User: The target is trehalose 6-phosphate phosphatase from Actinomycetes: MAPTTWHPVTEAGGEFADLAAAEPDKVLLALDFDGTLAHLVPDPEDSRMHAGSAAALAQLGDRLGQVAIITGRAVDAVRRLGELEGRPGLGRLVVLGQYGVERWDAATGELREPEVGGAVAAAKRELVELLAELAAAGHPVAGVHLEDKQGRAIGVHTRRAEDPEAALALLDEGVRGIGERHGLHAEPGRLVIELRSSTRSKGDALADLVAEFSPGLVAMVGDDLGDLPAFELLPRLRERGIACCAVVSSSQEQPALTEVADVVCDGPDGVADWLTELARRVS

The starting design is a 69-residue minibinder: GREALEARLARLQEQQRRLMRQTLTLSAELSAHPGDPGNAEGNRRMPILQEQLASTIRQIQEVRERLAQ

Modelled complex:
Amino acid sequence: MAPTTWHPVTEAGGEFADLAAAEPDKVLLALDFDGTLAHLVPDPEDSRMHAGSAAALAQLGDRLGQVAIITGRAVDAVRRLGELEGRPGLGRLVVLGQYGVERWDAATGELREPEVGGAVAAAKRELVELLAELAAAGHPVAGVHLEDKQGRAIGVHTRRAEDPEAALALLDEGVRGIGERHGLHAEPGRLVIELRSSTRSKGDALADLVAEFSPGLVAMVGDDLGDLPAFELLPRLRERGIACCAVVSSSQEQPALTEVADVVCDGPDGVADWLTELARRVS
Amino acid sequence: GREALEARLARLQEQQRRLMRQTLTLSAELSAHPGDPGNAEGNRRMPILQEQLASTIRQIQEVRERLAQ
């Protein structure tokens, strides 16, 4: 008997695979990438699609009504790191990048992006000056770096600073103030504060997919507080008669995620095993 | 003298600001198109800038210690 790497924690979680098998063409399977389909790694450029998940999605992509990836990463990054083009079964994949600001359809190859405004570029210039002045004042921010997401967002990363948590705390008010002055929204993450031109959440992205595909069943798979808005949409979908499953990849304790979970997976390995079982049931 | 040390400190602090701006701007540029072969020069420049920044920080510390005597 193989070790169990996932388990249902609600009746809905225990029933979802059976319900999906009865109507696979009505299933929307939406998944995060990092911490869900890919292990969290020290260098984000080393992130890779889990082989077991890739194999399961190869089967599910042809059977389910729709498979989608909802990610905070830019579409181009997740397409490259996940090697999404040309994977078996992913010919109908939809990728919603930067929380849905970007969309890529594998079926057509079309990438849809809104035109980039100037607010992020202006904030970037102010962030550079803020950090230069803090460093000159003797604060240990020399290891902080900026991530420009093609002018749609800018991340202030502290992982490489001498004391990453202290640097993040030091920068919080100044970064948020810069964001407010430019009409940008601050989103905290793991040793990062990101300023975005969009207020969209993964909940908004999931809601868009539901409106487009009119599923009878929805599974959302994620691992982090950024996924919480998508999980929080599920009770509302249930009120509309949609069967829902919140699948949580547990790579660290997140009480808010535990509270909303229908299925708990032991990290990306558990997600792969859950996907494999789903693929078996709908085959 | 003291005036010379204060002038040197001011020059080093301006150099620190300049190097900080350069490293942050480059990090944003390198991240905009990850894996782009056009990043090769920038990837070679980054460790040079980081070493120059670290050296400048050390020199500032030395000047401040002398001014504190």

Where does it sit?

Model: Its first helix lies along a target helix and the neighbouring strand. Binder Met20 and Leu24 cover a hydrophobic patch around target Leu131, while binder Arg17 and Arg21 form salt bridges with target Glu133 and Glu129. Binder Ser27 and Ser31 hydrogen-bond to the strand's backbone. All structures, gains, losses and neutral effects here are computed estimates, not measurements.

User: What does R64Q do?

Model: Predicted binding is greatly reduced. Arg64, on the binder's second helix, only grazes target Ala136 and Gly138, and glutamine makes no lasting contact. So small a change does not explain the drop.

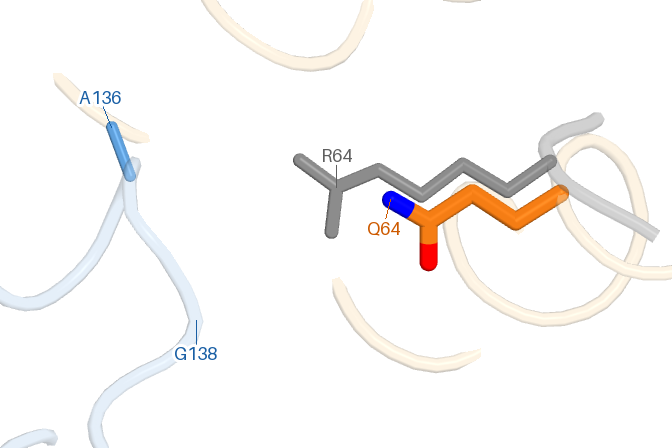
R64Q near target Ala136 and Gly138, with the old side chain gray, the new one orange and target residues blue. Here and below, any dashes link polar atoms that lie close in one sampled model; the discussion ignores those that don't recur across predictions.

User: And P34A?

Model: It is predicted to be neutral, so the starting design remains the baseline. Pro34, in the binder's loop, brushes target Glu45 and Arg80. Alanine gives up these apparently dispensable contacts, while binder Ala32 settles against target Asp148.

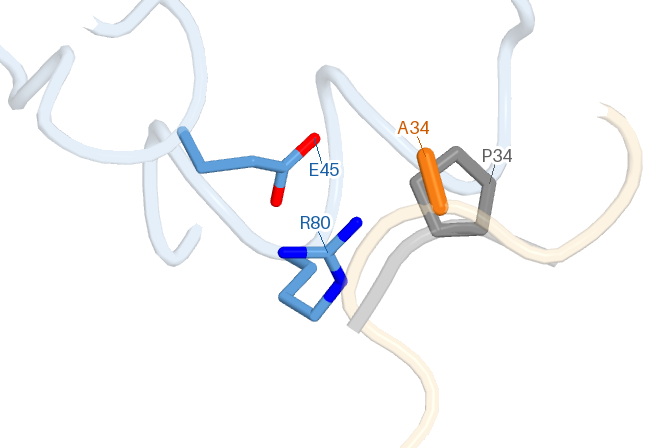
P34A with target Glu45 and Arg80.

User: What about R21Q+L24P+S31H?

Model: Predicted binding is much weaker. The binder shifts to another pose, losing Arg21's salt bridge, Leu24's hydrophobic packing and Ser31's hydrogen bond to target Asp148. Proline may disrupt the first helix, but this design cannot separate the three effects.

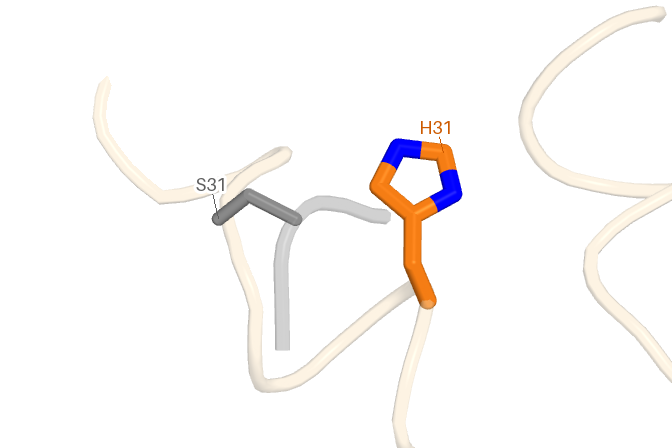
S31H, with the old binder laid onto the new pose.

User: How does R17F+S31F+R64Q fare?

Model: It is predicted to be strongly deleterious, and no reliable binding arrangement emerges. Phenylalanine can reproduce neither Arg17's salt bridge nor a serine's side-chain hydrogen bond, though R64Q is already costly alone.

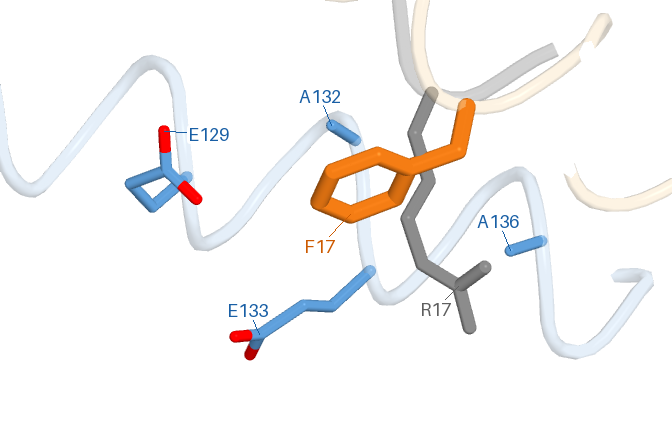
R17F with target Glu129, Ala132, Glu133 and Ala136.

User: What happens with L24M?

Model: Predicted binding is sharply reduced. Binder Leu24 nestles against target Val128, Leu131 and Leu146. Methionine keeps these partners and also reaches target Val144 and His145, so the contacts alone do not explain the loss. Perhaps leucine's branched, less flexible side chain fits better.

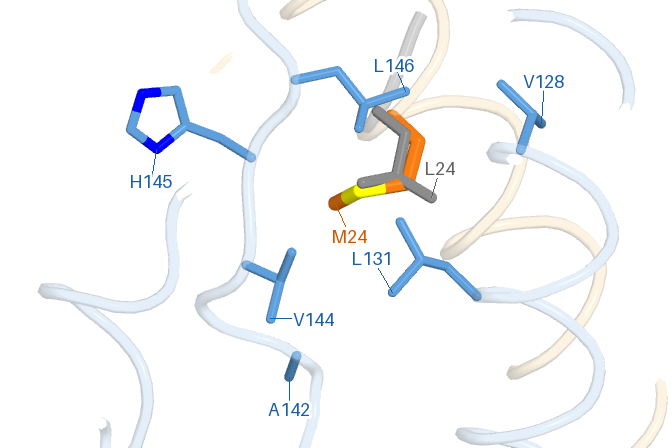
L24M among target Val128, Leu131, Val144, His145 and Leu146.

User: And E51R?

Model: Predicted binding is improved, and this design becomes the baseline. Neither side chain at this second-helix position holds a contact with the target. Replacing a negative charge with a positive one might suit the site's acidic residues at a distance, but that is an inference.

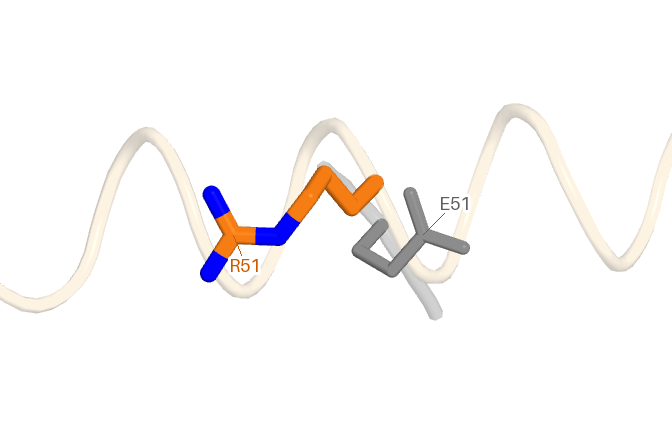
E51R, with no target residue close enough to be drawn.

User: What does adding R17D+R21H+A32Y do?

Model: It makes predicted binding far weaker, leaving the binder's placement uncertain. Both arginines that pair with target Glu133 and Glu129 are gone, and aspartate may repel that acidic surface. Tyrosine also adds bulk where binder Ala32 only skims target Asp148 and Gln150. Any of these could contribute.

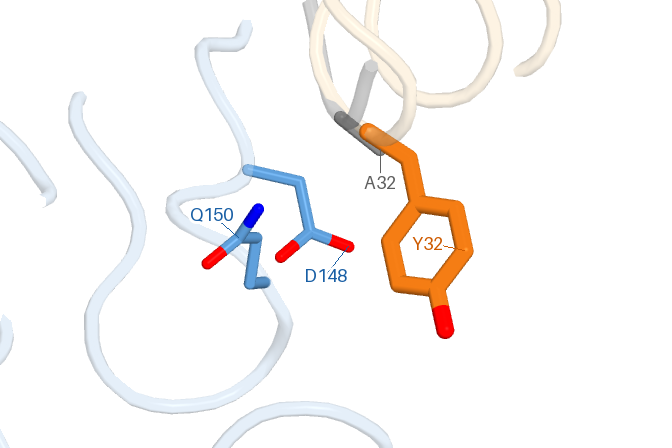
A32Y near target Asp148 and Gln150, with the variant laid onto the earlier design's pose.

User: How about L24F?

Model: This mutation is predicted to be highly deleterious, with no dependable pose. Phenylalanine is hydrophobic too, but its ring may not fit leucine's place between target Val128, Leu131 and Leu146. Together with L24M, it suggests that shape matters here.

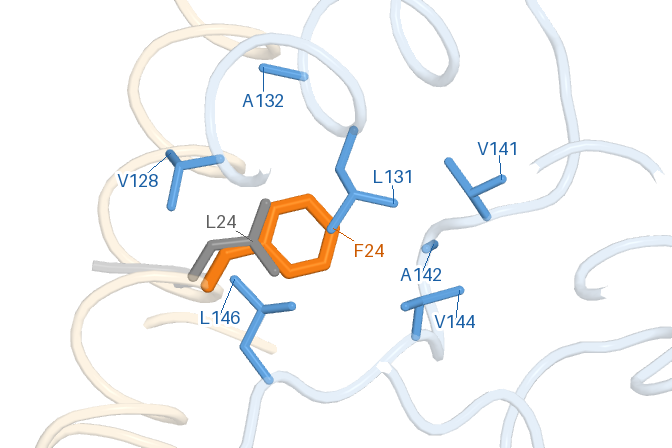
L24F among target Val128, Leu131, Val141, Val144 and Leu146.

User: And S27Q+P34A+R64Q?

Model: Predicted binding is much reduced. Binder Gln27 still rests on target His145 but lacks serine's hydrogen bond to the Leu146 backbone. Binder Ala28 loses its backbone bond to that residue too, and binder Leu53 leaves target Ala142. The other mutations shed contacts with target Glu45 and around Ala137, so the cause may be shared.

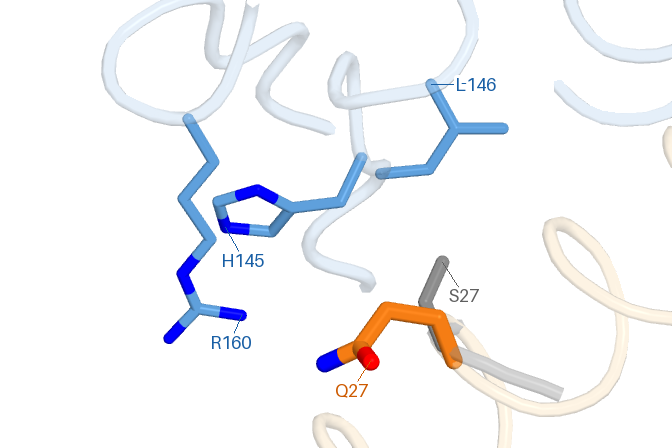
S27Q with target His145, Leu146 and Arg160.

User: What comes of R21G+L24I+A32Q?

Model: The design has far weaker predicted binding and adopts a different pose. Binder Gly21 and Gln32 hold no contacts, while Ile24 meets target Lys124 and Arg125 instead of the hydrophobic patch. Glycine removes a salt bridge and, like isoleucine, favors a helix less than the residue it replaces, which may contribute.

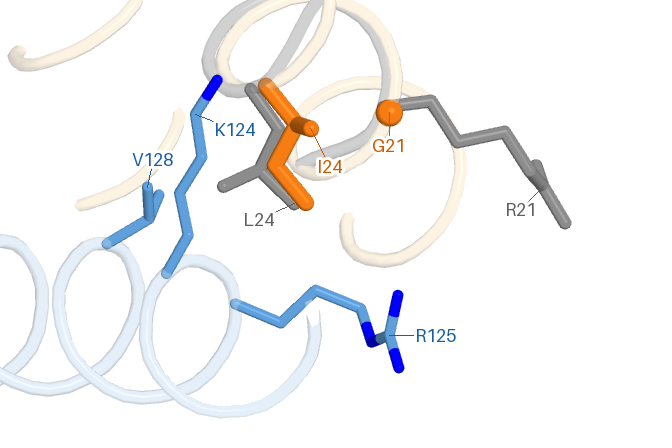
L24I and R21G near target Lys124, Arg125 and Val128, with the old binder laid onto the new pose.

User: What about Q16F+R17S+S27A?

Model: The combination is predicted to be severely deleterious, and the binder cannot be placed with confidence. In the baseline, binder Gln16 and Ser27 hydrogen-bond to the backbones of target Ala135 and Leu146, and Arg17 pairs with target Glu133. The new side chains cannot reproduce those links, but which loss matters is unresolved.

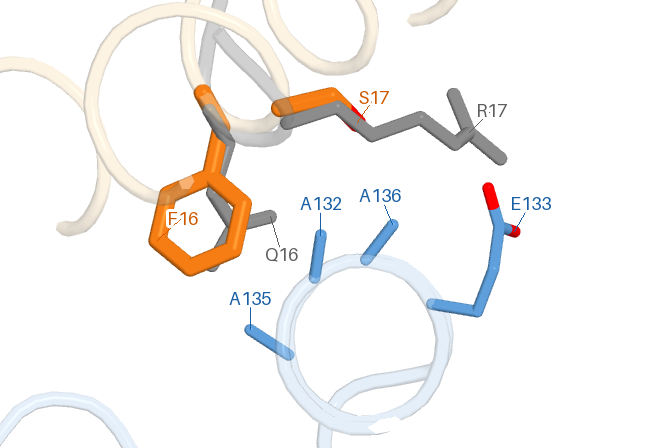
Q16F and R17S near target Ala132, Glu133, Ala135 and Ala136, with the variant laid onto the earlier design's pose.

User: And S27N by itself?

Model: Predicted binding is greatly weakened. Like glutamine, asparagine stays against target His145 but loses the hydrogen bond to Leu146. Serine's small hydroxyl probably meets the strand at a spacing that longer amides cannot match.

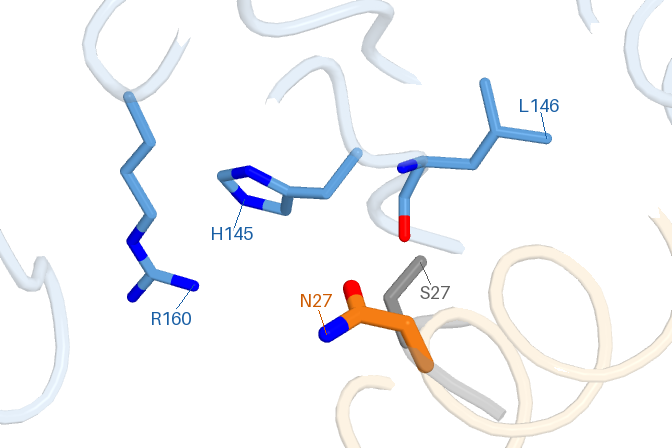
S27N with target His145, Leu146 and Arg160.

User: How does N43E+Q50E+R64Q do?

Model: It is predicted to be beneficial, and all three mutations join E51R in the baseline. None of these second-helix residues holds a steady target contact in this model, and binder Met20 loses target Ala142, so the contacts offer no explanation. R64Q is deleterious alone in the starting design, so either its effect depends on context or the other mutations outweigh it.

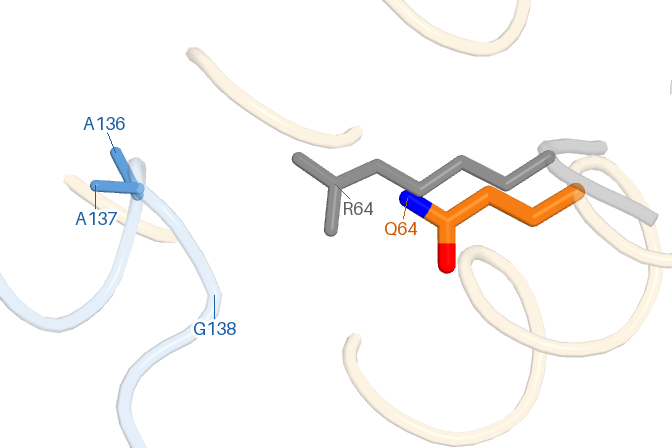
R64Q with target Ala136, Ala137 and Gly138.

User: What does P34E do?

Model: Predicted binding is essentially unchanged, and the baseline keeps proline. Binder Pro34 leans on target Arg80, whereas glutamate forms no stable contact despite its complementary charge. As with P34A, this loop contact appears to matter little.

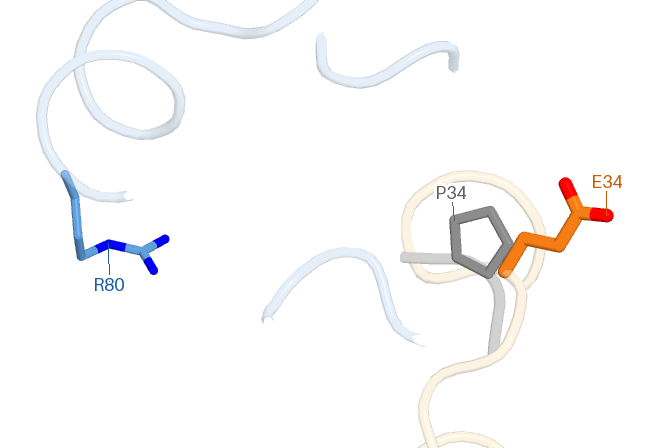
P34E with target Arg80.

User: And Q16A?

Model: Predicted binding is much stronger, making this the new baseline. Alanine loses glutamine's hydrogen bond to target Ala135 but still sits against it. Binder Gln13 now touches target Ala136 and bonds to its backbone, and binder Arg17 gains target Ala132, although Arg21 loses its packing against target Glu129. A small, helix-favoring residue may let the two helices settle together better.

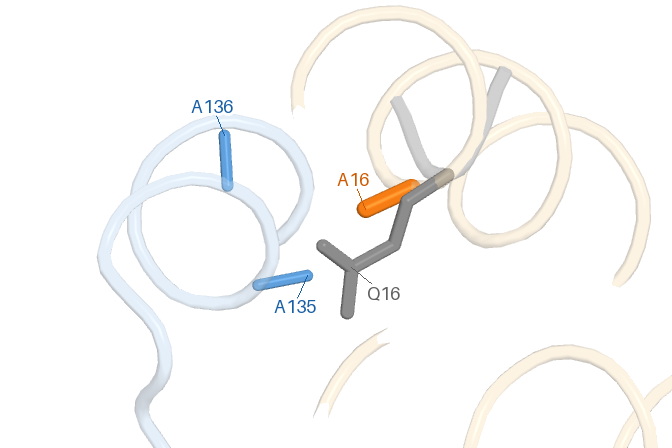
Q16A with target Ala135 and Ala136.

User: What about R17M+M20N+A54K?

Model: Predicted binding is reduced. Binder Met17 keeps target Ala132 and Ala136 but loses the Glu133 salt bridge. Binder Asn20 retains methionine's partners and adds a hydrogen bond to the backbone of target Ala132, yet puts a polar group on a hydrophobic patch. Those changes may outweigh binder Lys54's closer contact with target Ala142.

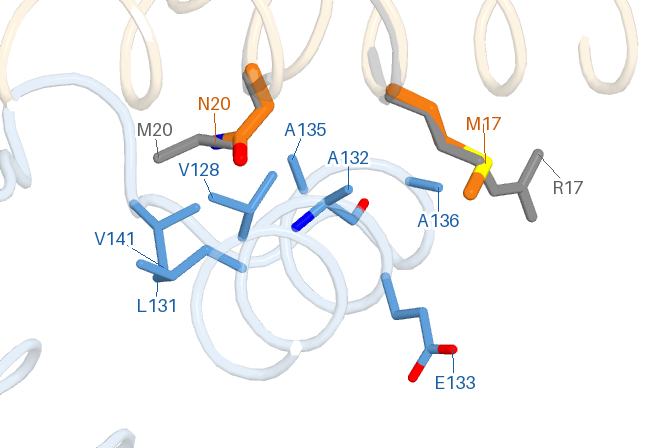
M20N and R17M with target Leu131, Ala132, Glu133, Ala135 and Ala136.

User: And S27P?

Model: It is predicted to be deleterious. Proline loses serine's contacts with target His145 and Leu146, binder Ser31 releases target Glu147 and Asp148, and binder Glu50 loses a baseline contact with target Gly143. Proline has no hydroxyl and may distort the helix beside the strand.

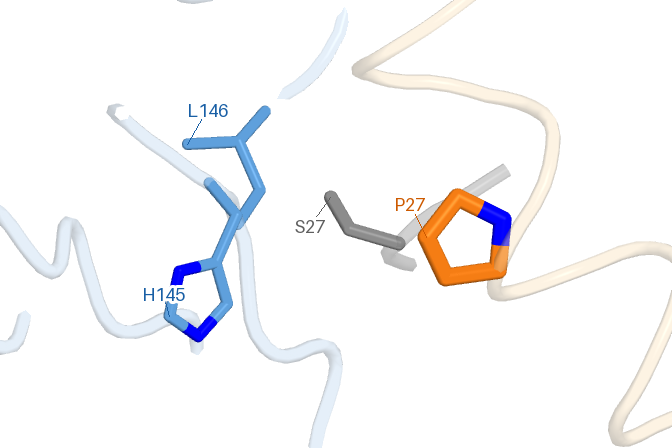
S27P with target His145 and Leu146.

User: Which design is best overall?

Model: The one carrying Q16A+N43E+Q50E+E51R+R64Q: GREALEARLARLQEQARRLMRQTLTLSAELSAHPGDPGNAEGERRMPILERQLASTIRQIQEVQERLAQ

Its predicted binding is much stronger than the starting design's, and its interface is modelled with confidence. In this model, binder Glu50 forms a salt bridge with target Arg160, and binder Gln61 and Gln64 hydrogen-bond to the backbones of target Gly138 and Ala137.

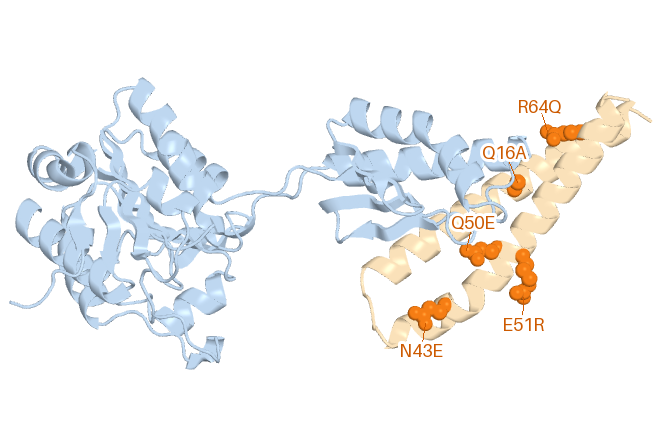
The final complex, with the target pale blue, the binder pale orange and side chains that differ from the start as orange spheres.

User: What does this target want from a binder?

Model: The predictions favor a helix with a hydrophobic centre: Leu24 against target Val128, Leu131 and Leu146, with Met20 alongside. On one side, binder Arg17 and Arg21 pair with the target's glutamates, and a small Ala16 accompanies Gln13's backbone hydrogen bond. On the other, binder Ser27 and Ser31 offer short hydroxyls to the strand. The second helix covers the target's loop with Leu53, Ile57 and Ile60, flanked by polar contacts.

Single mutations give the clearest interface support for Ala16, Leu24 and Ser27, while position 34 tolerates both replacements tried. The predictions disfavor methionine or phenylalanine at 24, amides or proline at 27 and, from combined mutations only, removing Arg17 or Arg21.